# Fitting an antibody to an HxlR family regulator

An aspartate sits on a surface loop of our target, an HxlR family transcriptional regulator. The starting antibody Fv meets it with two lysines, one from each chain, while the rest of the interface spreads over nearby helices and strands.

Target sequence: MTAGQKCPVETTVDVTGGKWKPMIIYRLLDGPRRFGELRRLVGDPSQRSLTMQLRELEADGIVDREVFAEVPPRVEYSLTPFGQTLAPVLIAMRDWGIAFQKRRSQSEACLR

Starting design: VH: QITLKESGPTLVKPTQTLTLTCTFSGFSLSTNKVKVSWIRQPPGKALEWLASITGYNVKFYNPSLKSRLTVTKDTSKNQVVLTMTNMDPVDTATYYCARNYGRRFDYWGQGTLVTVSS VL: DIQMTQSPSSLSTSVGDRVTITCRASQDIDEEVAWYQQKPGKAPKLLIYDASNLASGVASRFSGSGSGTDFTFTISSLQPEDVATYFCQQSLGLRKTFGQGTKLEIK

Predicted complex (target, then binder):
């Protein structure tokens, strides 16, 4: 019996899934972001929650954190080269979501 | 050192498809900090962002024009190509490609005027 | 969508005068604004980014300020070569949007 065989879809969900991680990755596709900017773009998670999510993404090799020596220090988050390879996945998620929102909106309009 | 140049037709008839090529040098699309973007400017009017593409083939489109736009790249030739379908006289504009560094447009091509008329 | 409303639409003033141009964002964009100069028949040139940072090679008479929704671009002492149209651009959103421009002329 081979141990550790995991469906690759499950691996992707483990790395990118949850309430915040997909949106964090998606917003970083547009380039580097500061913490406050990213927090607003992903829907205002708590500072503690966003920090934890970013640490996990960094540990998985998806996000890079860079500190620039200036006054005050500037911290930027970006996708690693490997993290960038998630781009087709996030775009597919977005495109499917757009289609679903249209279905839901049209369905609700009909029921009114 | 960083340069971008737009090439393509200057006259297009209504309903035709416009294809513009941006040839750039002095930088690489190998990082997510840099994109190539297409921006147009109708005569006497504001700049309008059309599309952007990253080195990892992530594409962003102006939502109001998304159904008409396709952006692609050829990394080996340092080229980005914009295709815009169903051209109309209101699409007459100067079309620019620009380097999008972070979220600002720090280097621009000279632009090419595209006139759409019968 | 984040709209940028720029004022005035045009301005005529004298060499040596202080010039002030404003942009208002439809929502809080922190300091994520850039300013461009476009001379007649030419492509835009980046002057200011992140509200107040001068781009490389840009003269020190140009400056920017503001945060949140209200942003100001200033030329401390207008020079003849500054005749141009000036645009702001928001840099926070995925859809990049520009102000409608301010045409600056010398009397």
């Amino acid at each position: 019996m081979t141990a550790g065989q995991k469906c690759p879809v499950e691996t992707t969900v483990d790395v990118t899934g949850g309430k915040w991680k997909p949106m964090i990755i998606y917003r970083l596709l547009d380039g580097p972001r500061r913490f406050g900017e990213l927090r607003r773009l992903v829907g205002d998670p708590s500072q503690r929650s966003l920090t934890m999510q970013l640490r996990e993404l960094e540990a998985d090799g998806i996000v890079d954190r860079e500190v620039f020596a200036e006054v005050p220090p500037r911290v930027e988050y970006s996708l690693t080269p490997f993290g960038q390879t998630l781009a087709p996945v996030l775009i597919a998620m977005r495109d499917w979501g757009i289609a679903f929102q249209k279905r839901r909106s049209q369905s609700e309009a009909c029921l009114r | 050192q960083i340069t971008l140049k737009e090439s393509g037709p200057t006259l297009v008839k209504p309903t035709q498809t416009l294809t513009l090529t941006c040839t750039f040098s002095g930088f690489s699309l190998s990082t997510n900090k840099v994109k190539v973007s297409w921006i147009r400017q109708p005569p006497g009017k504001a700049l309008e962002w059309l599309a952007s593409i990253t080195g990892y083939n992530v594409k962003f489109y102006n939502p109001s024009l998304k159904s008409r736009l396709t952006v692609t790249k050829d990394t080996s030739k340092n080229q980005v190509v914009l295709t815009m379908t169903n051209m109309d006289p209101v699409d007459t504009a100067t079309y620019y490609c620009a380097r999008n560094y972070g979220r600002r447009f720090d280097y621009w091509g000279q632009g090419t005027l595209v006139t759409v008329s019968s | 969508d984040i709209q940028m409303t720029q004022s005035p639409s045009s301005l005529s003033t004298s060499v040596g005068d202080r010039v002030t141009i404003t942009c208002r964002a439809s929502q809080d964009i922190d300091e994520e604004v850039a300013w461009y100069q476009q001379k007649p028949g030419k492509a835009p040139k980046l002057l200011i980014y992140d509200a107040s940072n001068l781009a490389s090679g840009v003269a020190s008479r140009f400056s920017g300020s503001g945060s949140g929704t209200d942003f100001t671009f200033t030329i401390s002492s207008l020079q003849p070569e500054d005749v141009a149209t000036y645009f702001c651009q928001q840099s926070l959103g995925l859809r990049k949007t520009f102000g409608q421009g301010t045409k600056l002329e010398i009397k």

All structures and binding effects here come from a computer model's assessment of the interface, with nothing measured at the bench. Antibody residues are labeled heavy or light, and numbering is sequential along each chain. Each mutant is made from, and compared with, the current lead.

## The loop around target D30

The first mutant is heavy R103→E. This CDR-H3 arginine hydrogen-bonds to the backbone of target P32, lies against target R33 despite their shared charge, and forms a salt bridge with target E37. The mutation is predicted to destabilize the complex severely. The model finds no reliable pose, so new contacts cannot be read, but a glutamate near target D30 and E37 would plausibly be repelled.

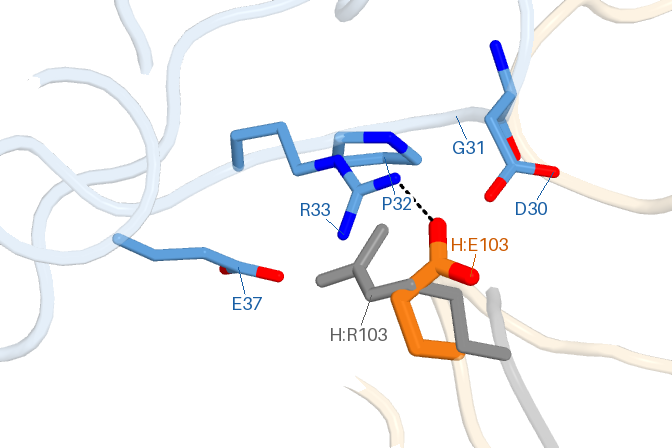
Heavy R103→E, with the old side chain in gray, the new one in orange, and target D30, G31, P32, R33 and E37 in blue. The close-ups each come from a single predicted structure, whose polar contacts are dashed; the description keeps to bonds found in a majority of the models.

Light G93→N adds a side chain in CDR-L3, where the glycine only grazes target D30. By the model, this mutant is more likely to bind, and it becomes the current lead. The asparagine merely brushes target R27 and D30, so the benefit may be indirect. Among several shifts elsewhere, heavy N32 gains a hydrogen bond to target S78 and heavy K33 gains a salt bridge with target E76.

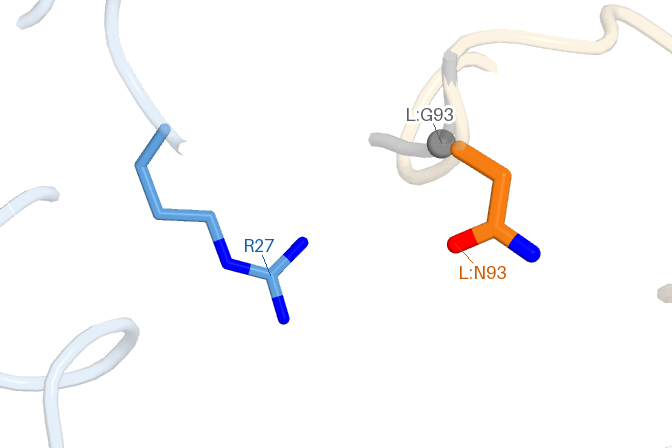
Light G93→N near target R27, with the old binder laid onto the new pose.

Heavy K35→S shortens the CDR-H1 lysine that pairs with target D30. The change is predicted to destabilize the complex and is dropped. Serine makes no lasting contact with the target, and heavy N32 loses its hydrogen bonds to target S78 and L79. The lysine's reach and charge probably help hold this whole loop against the site.

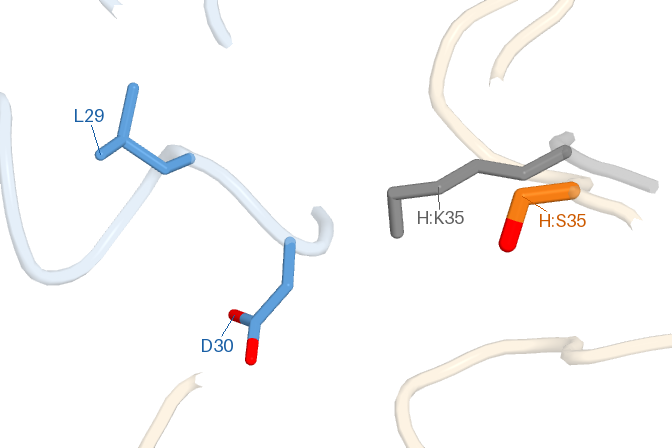
Heavy K35→S beside target L29 and D30.

Light L94→Q puts a polar amide in place of a leucine nestled among target Y26, L29, D30 and I91. The model rates this mutant far less likely to bind and cannot place it with confidence. The patch is largely hydrophobic, so a likely cost is burying an amide without good hydrogen-bond partners. The leucine stays.

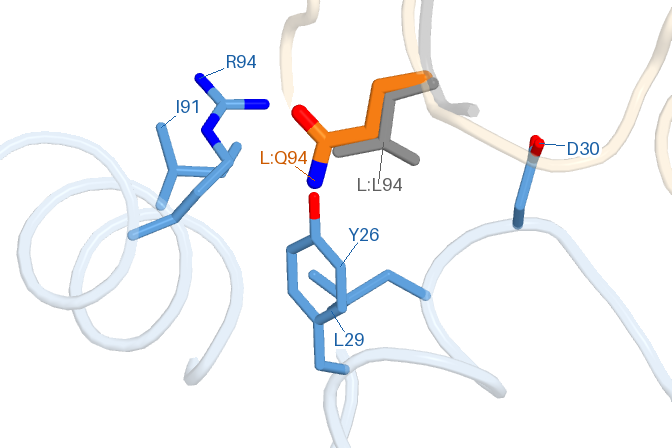
Light L94→Q among target Y26, L29, D30, I91 and R94, with the mutant laid onto the earlier design's pose.

## The strands and the loop at target P32

Heavy G102→R replaces a CDR-H3 glycine that skims target D30, G31 and P32. It is predicted to stabilize the complex and is carried forward. The arginine rests on target P32 and forms a salt bridge with target E76 on a neighboring strand. Those gains appear to outweigh the nearby positive charge of target R74.

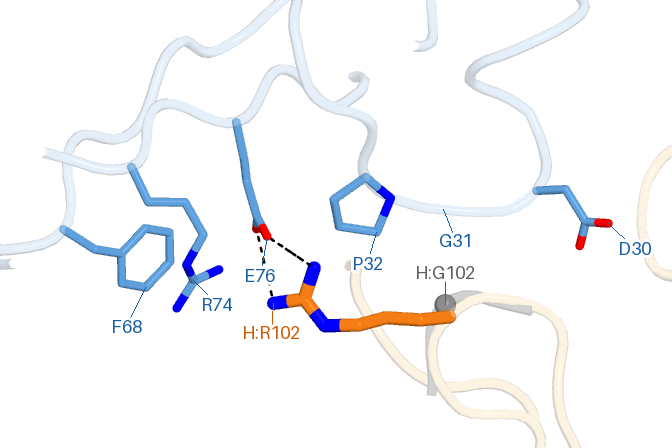
Heavy G102→R with target P32, F68, R74 and E76.

Heavy N32→S trims a CDR-H1 asparagine that hydrogen-bonds to target S78 and the backbone of target L79. Predicted stability is about the same, and the current lead stands. Serine keeps neither bond and has only glancing contact with target G31, S78, L79 and Q84. Perhaps those bonds gain little here over bonds to water.

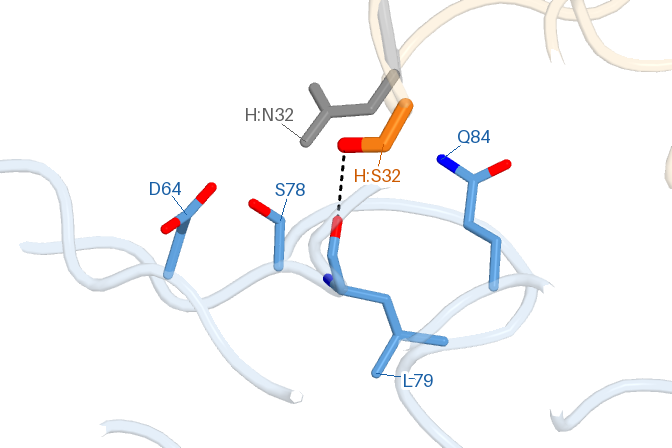
Heavy N32→S near target D64, S78, L79 and Q84.

Heavy R103→L removes the charge from an arginine that now hydrogen-bonds to the backbone of target D30, G31 and P32 and leans on target D30 and R33. The mutant is about as likely to bind, by the model, and is not adopted. The pose shifts, with leucine lying along target D30 through R33 and heavy K35 picking up a backbone bond to target D30. Since a neutral residue serves, the earlier glutamate probably suffers mainly from its negative charge.

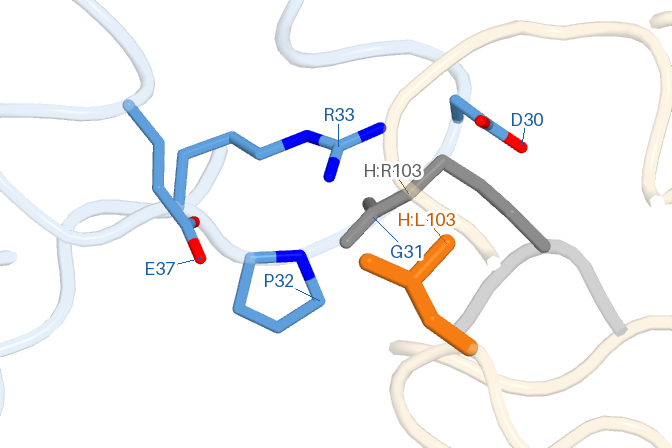
Heavy R103→L with target D30, G31, P32, R33 and E37.

## The helices at target Q84 and E37

Heavy Y56→D exchanges a CDR-H2 ring, which covers target P81 and Q84, for a short acid. Predicted binding is essentially unchanged, so tyrosine remains. The aspartate still touches target P81 but gives up target Q84, suggesting that the ring's extra coverage counts for little in this design.

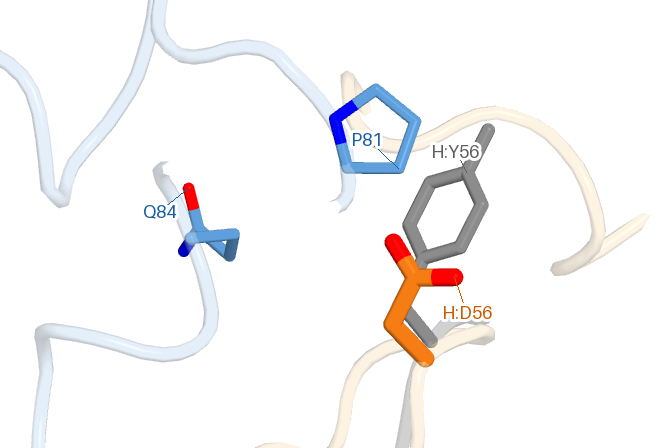
Heavy Y56→D beside target P81 and Q84.

Light E32→A removes a CDR-L1 glutamate with mixed surroundings: it forms a salt bridge with target R33 but sits near the negative target E37. The mutation is predicted to destabilize the complex and is set aside. Alanine settles against target E37 and the pose moves, costing heavy Y56 its contact with target P81 and heavy V58 its contact with target Q84. The salt bridge seems to be worth more than the repulsion costs.

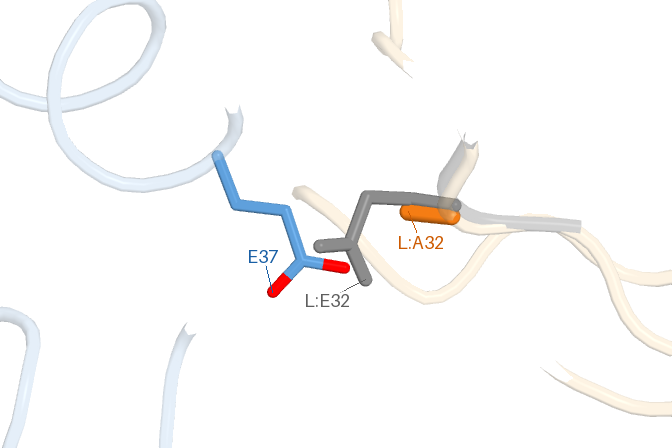
Light E32→A near target E37, with the old binder laid onto the new pose.

Heavy T54→Q lengthens a CDR-H2 residue that scarcely reaches target Q84. The model finds this mutant more likely to bind, making it the current lead. Glutamine presses against target Q84, and heavy N32 trades its hydrogen bond with target S78 for one with Q84. Light L92 also gains contact with target L41. The longer side chain may help gather the heavy-chain loops around target Q84.

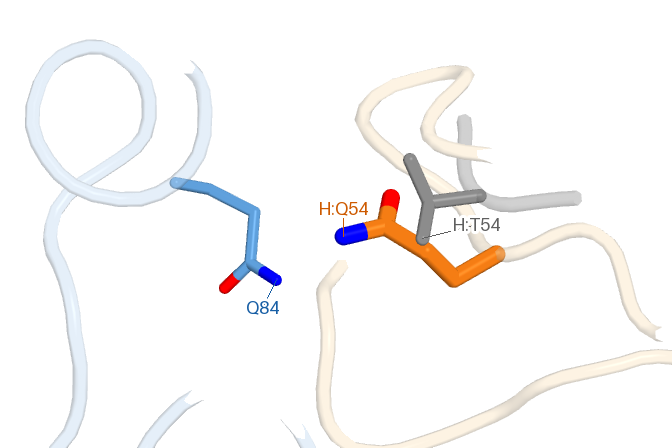
Heavy T54→Q next to target Q84.

## The surface from target E76 to Q84

Heavy N32→S returns, with the asparagine now bonded to target Q84 and the backbone of target L79. Here it is predicted to destabilize the complex, and asparagine is kept. Serine touches target Q84 but makes neither bond. The same mutation is neutral in the earlier background, so the asparagine's new partner may have raised its value.

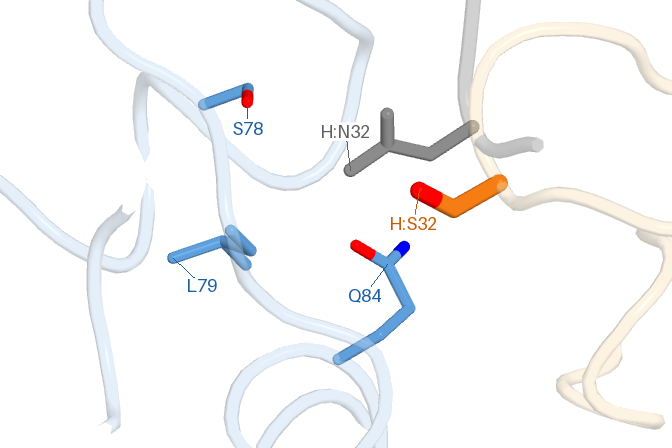
Heavy N32→S with target S78, L79 and Q84.

Heavy R102→Y replaces the arginine that pairs with target E76 while sitting close to target R74. The swap is predicted to stabilize the complex and joins the current lead. Tyrosine lies against target P32 and E76 and hydrogen-bonds to the latter. It probably benefits from keeping a polar link and adding a flat packing surface, without bringing positive charge near target R74.

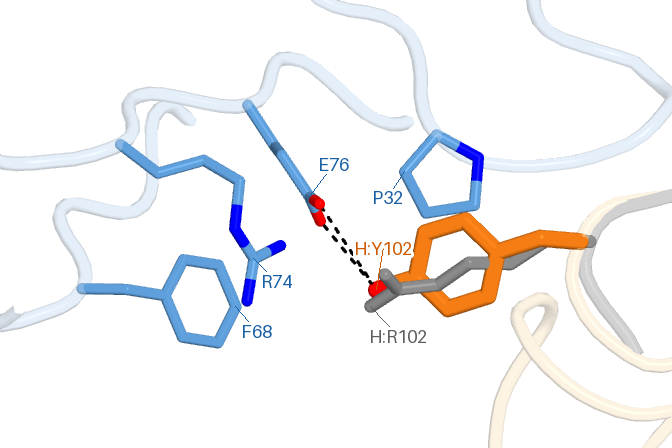
Heavy R102→Y among target P32, F68, R74 and E76.

Heavy Q54→L puts a hydrophobic residue of similar size where glutamine rests on target Q84. This mutant is less likely to bind, by the model, so glutamine stays. Leucine also contacts target Q84, but heavy Y56 no longer does. Its branched shape may crowd the tyrosine, or an amide may simply suit this polar spot better.

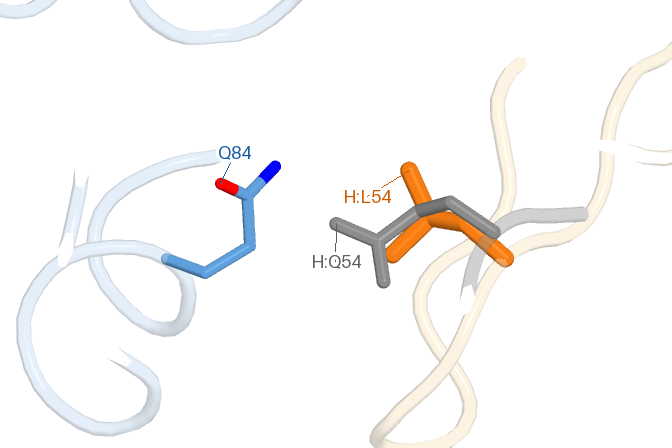
Heavy Q54→L next to target Q84.

Heavy Y56→D comes up again, with the ring now spanning target T80, P81 and Q84. It is predicted to destabilize the complex and is not kept. Aspartate hardly reaches target P81 and Q84, and light L94 loses contact with target Y26. The tyrosine covers more surface than before, which may explain why replacing it now carries a cost.

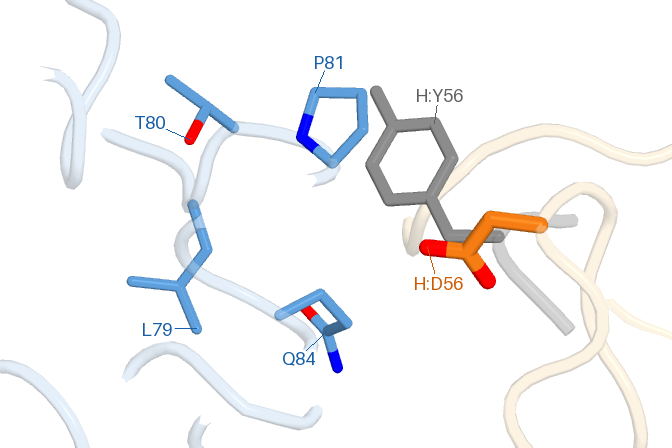
Heavy Y56→D beside target L79, T80, P81 and Q84.

Heavy N32→K substitutes a long, charged side chain for the asparagine linking target L79 and Q84. By the model, the mutant is less likely to bind, and the current lead holds. Lysine forms a salt bridge with target D64 and both touches and hydrogen-bonds to target S78. These new contacts apparently fail to repay the bonds it abandons.

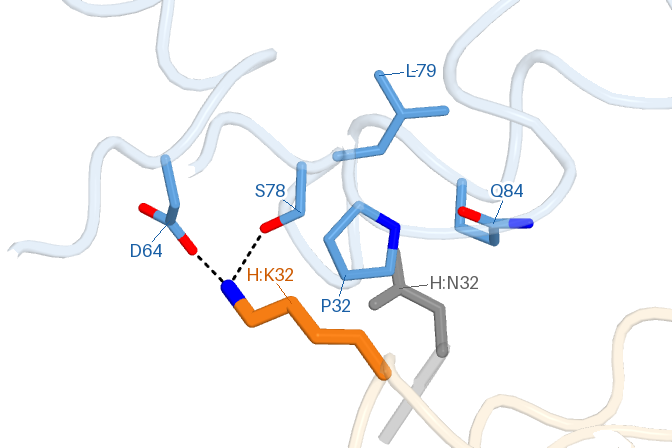
Heavy N32→K with target D64, S78, L79 and Q84.

## The whole interface

The best design of the series carries light G93→N + heavy T54→Q + heavy G102→Y. By the model, it is far more likely to bind than the start, and its interface is predicted with confidence.

Final design: VH: QITLKESGPTLVKPTQTLTLTCTFSGFSLSTNKVKVSWIRQPPGKALEWLASIQGYNVKFYNPSLKSRLTVTKDTSKNQVVLTMTNMDPVDTATYYCARNYYRRFDYWGQGTLVTVSS VL: DIQMTQSPSSLSTSVGDRVTITCRASQDIDEEVAWYQQKPGKAPKLLIYDASNLASGVASRFSGSGSGTDFTFTISSLQPEDVATYFCQQSLNLRKTFGQGTKLEIK

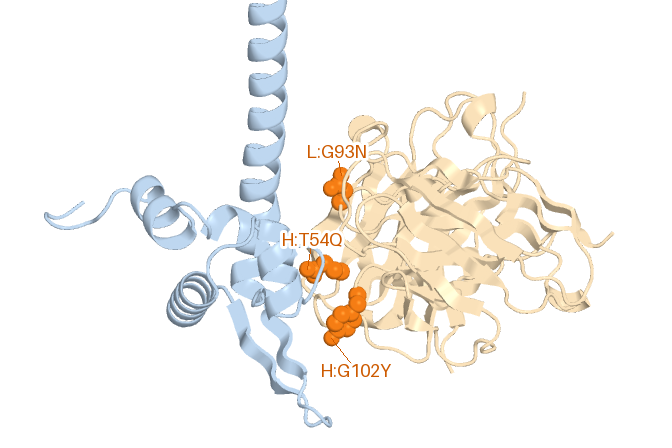
The final complex, with the target in pale blue, the binder in pale orange and the side chains that differ from the start as orange spheres.

Around target D30, the predictions favor a lysine at heavy 35, partnered by the untested light K96, and a hydrophobic leucine at light 94 against target Y26, L29 and I91. They prefer glutamate at light 32 for target R33, and asparagine over glycine at light 93, for reasons its own contacts leave unclear. Heavy 103 accepts arginine or leucine, while heavy 102 does best with a tyrosine spanning target P32 and E76.

Around target Q84, they favor amides at heavy 32 and 54 and an aromatic ring at heavy 56. These positions seem to work together, so a residue that looks dispensable deserves another test once its neighbors change. Above all, the predictions argue against an acid at heavy 103 or a polar amide at light 94, and they also discourage giving up the salt bridges at heavy 35 and light 32.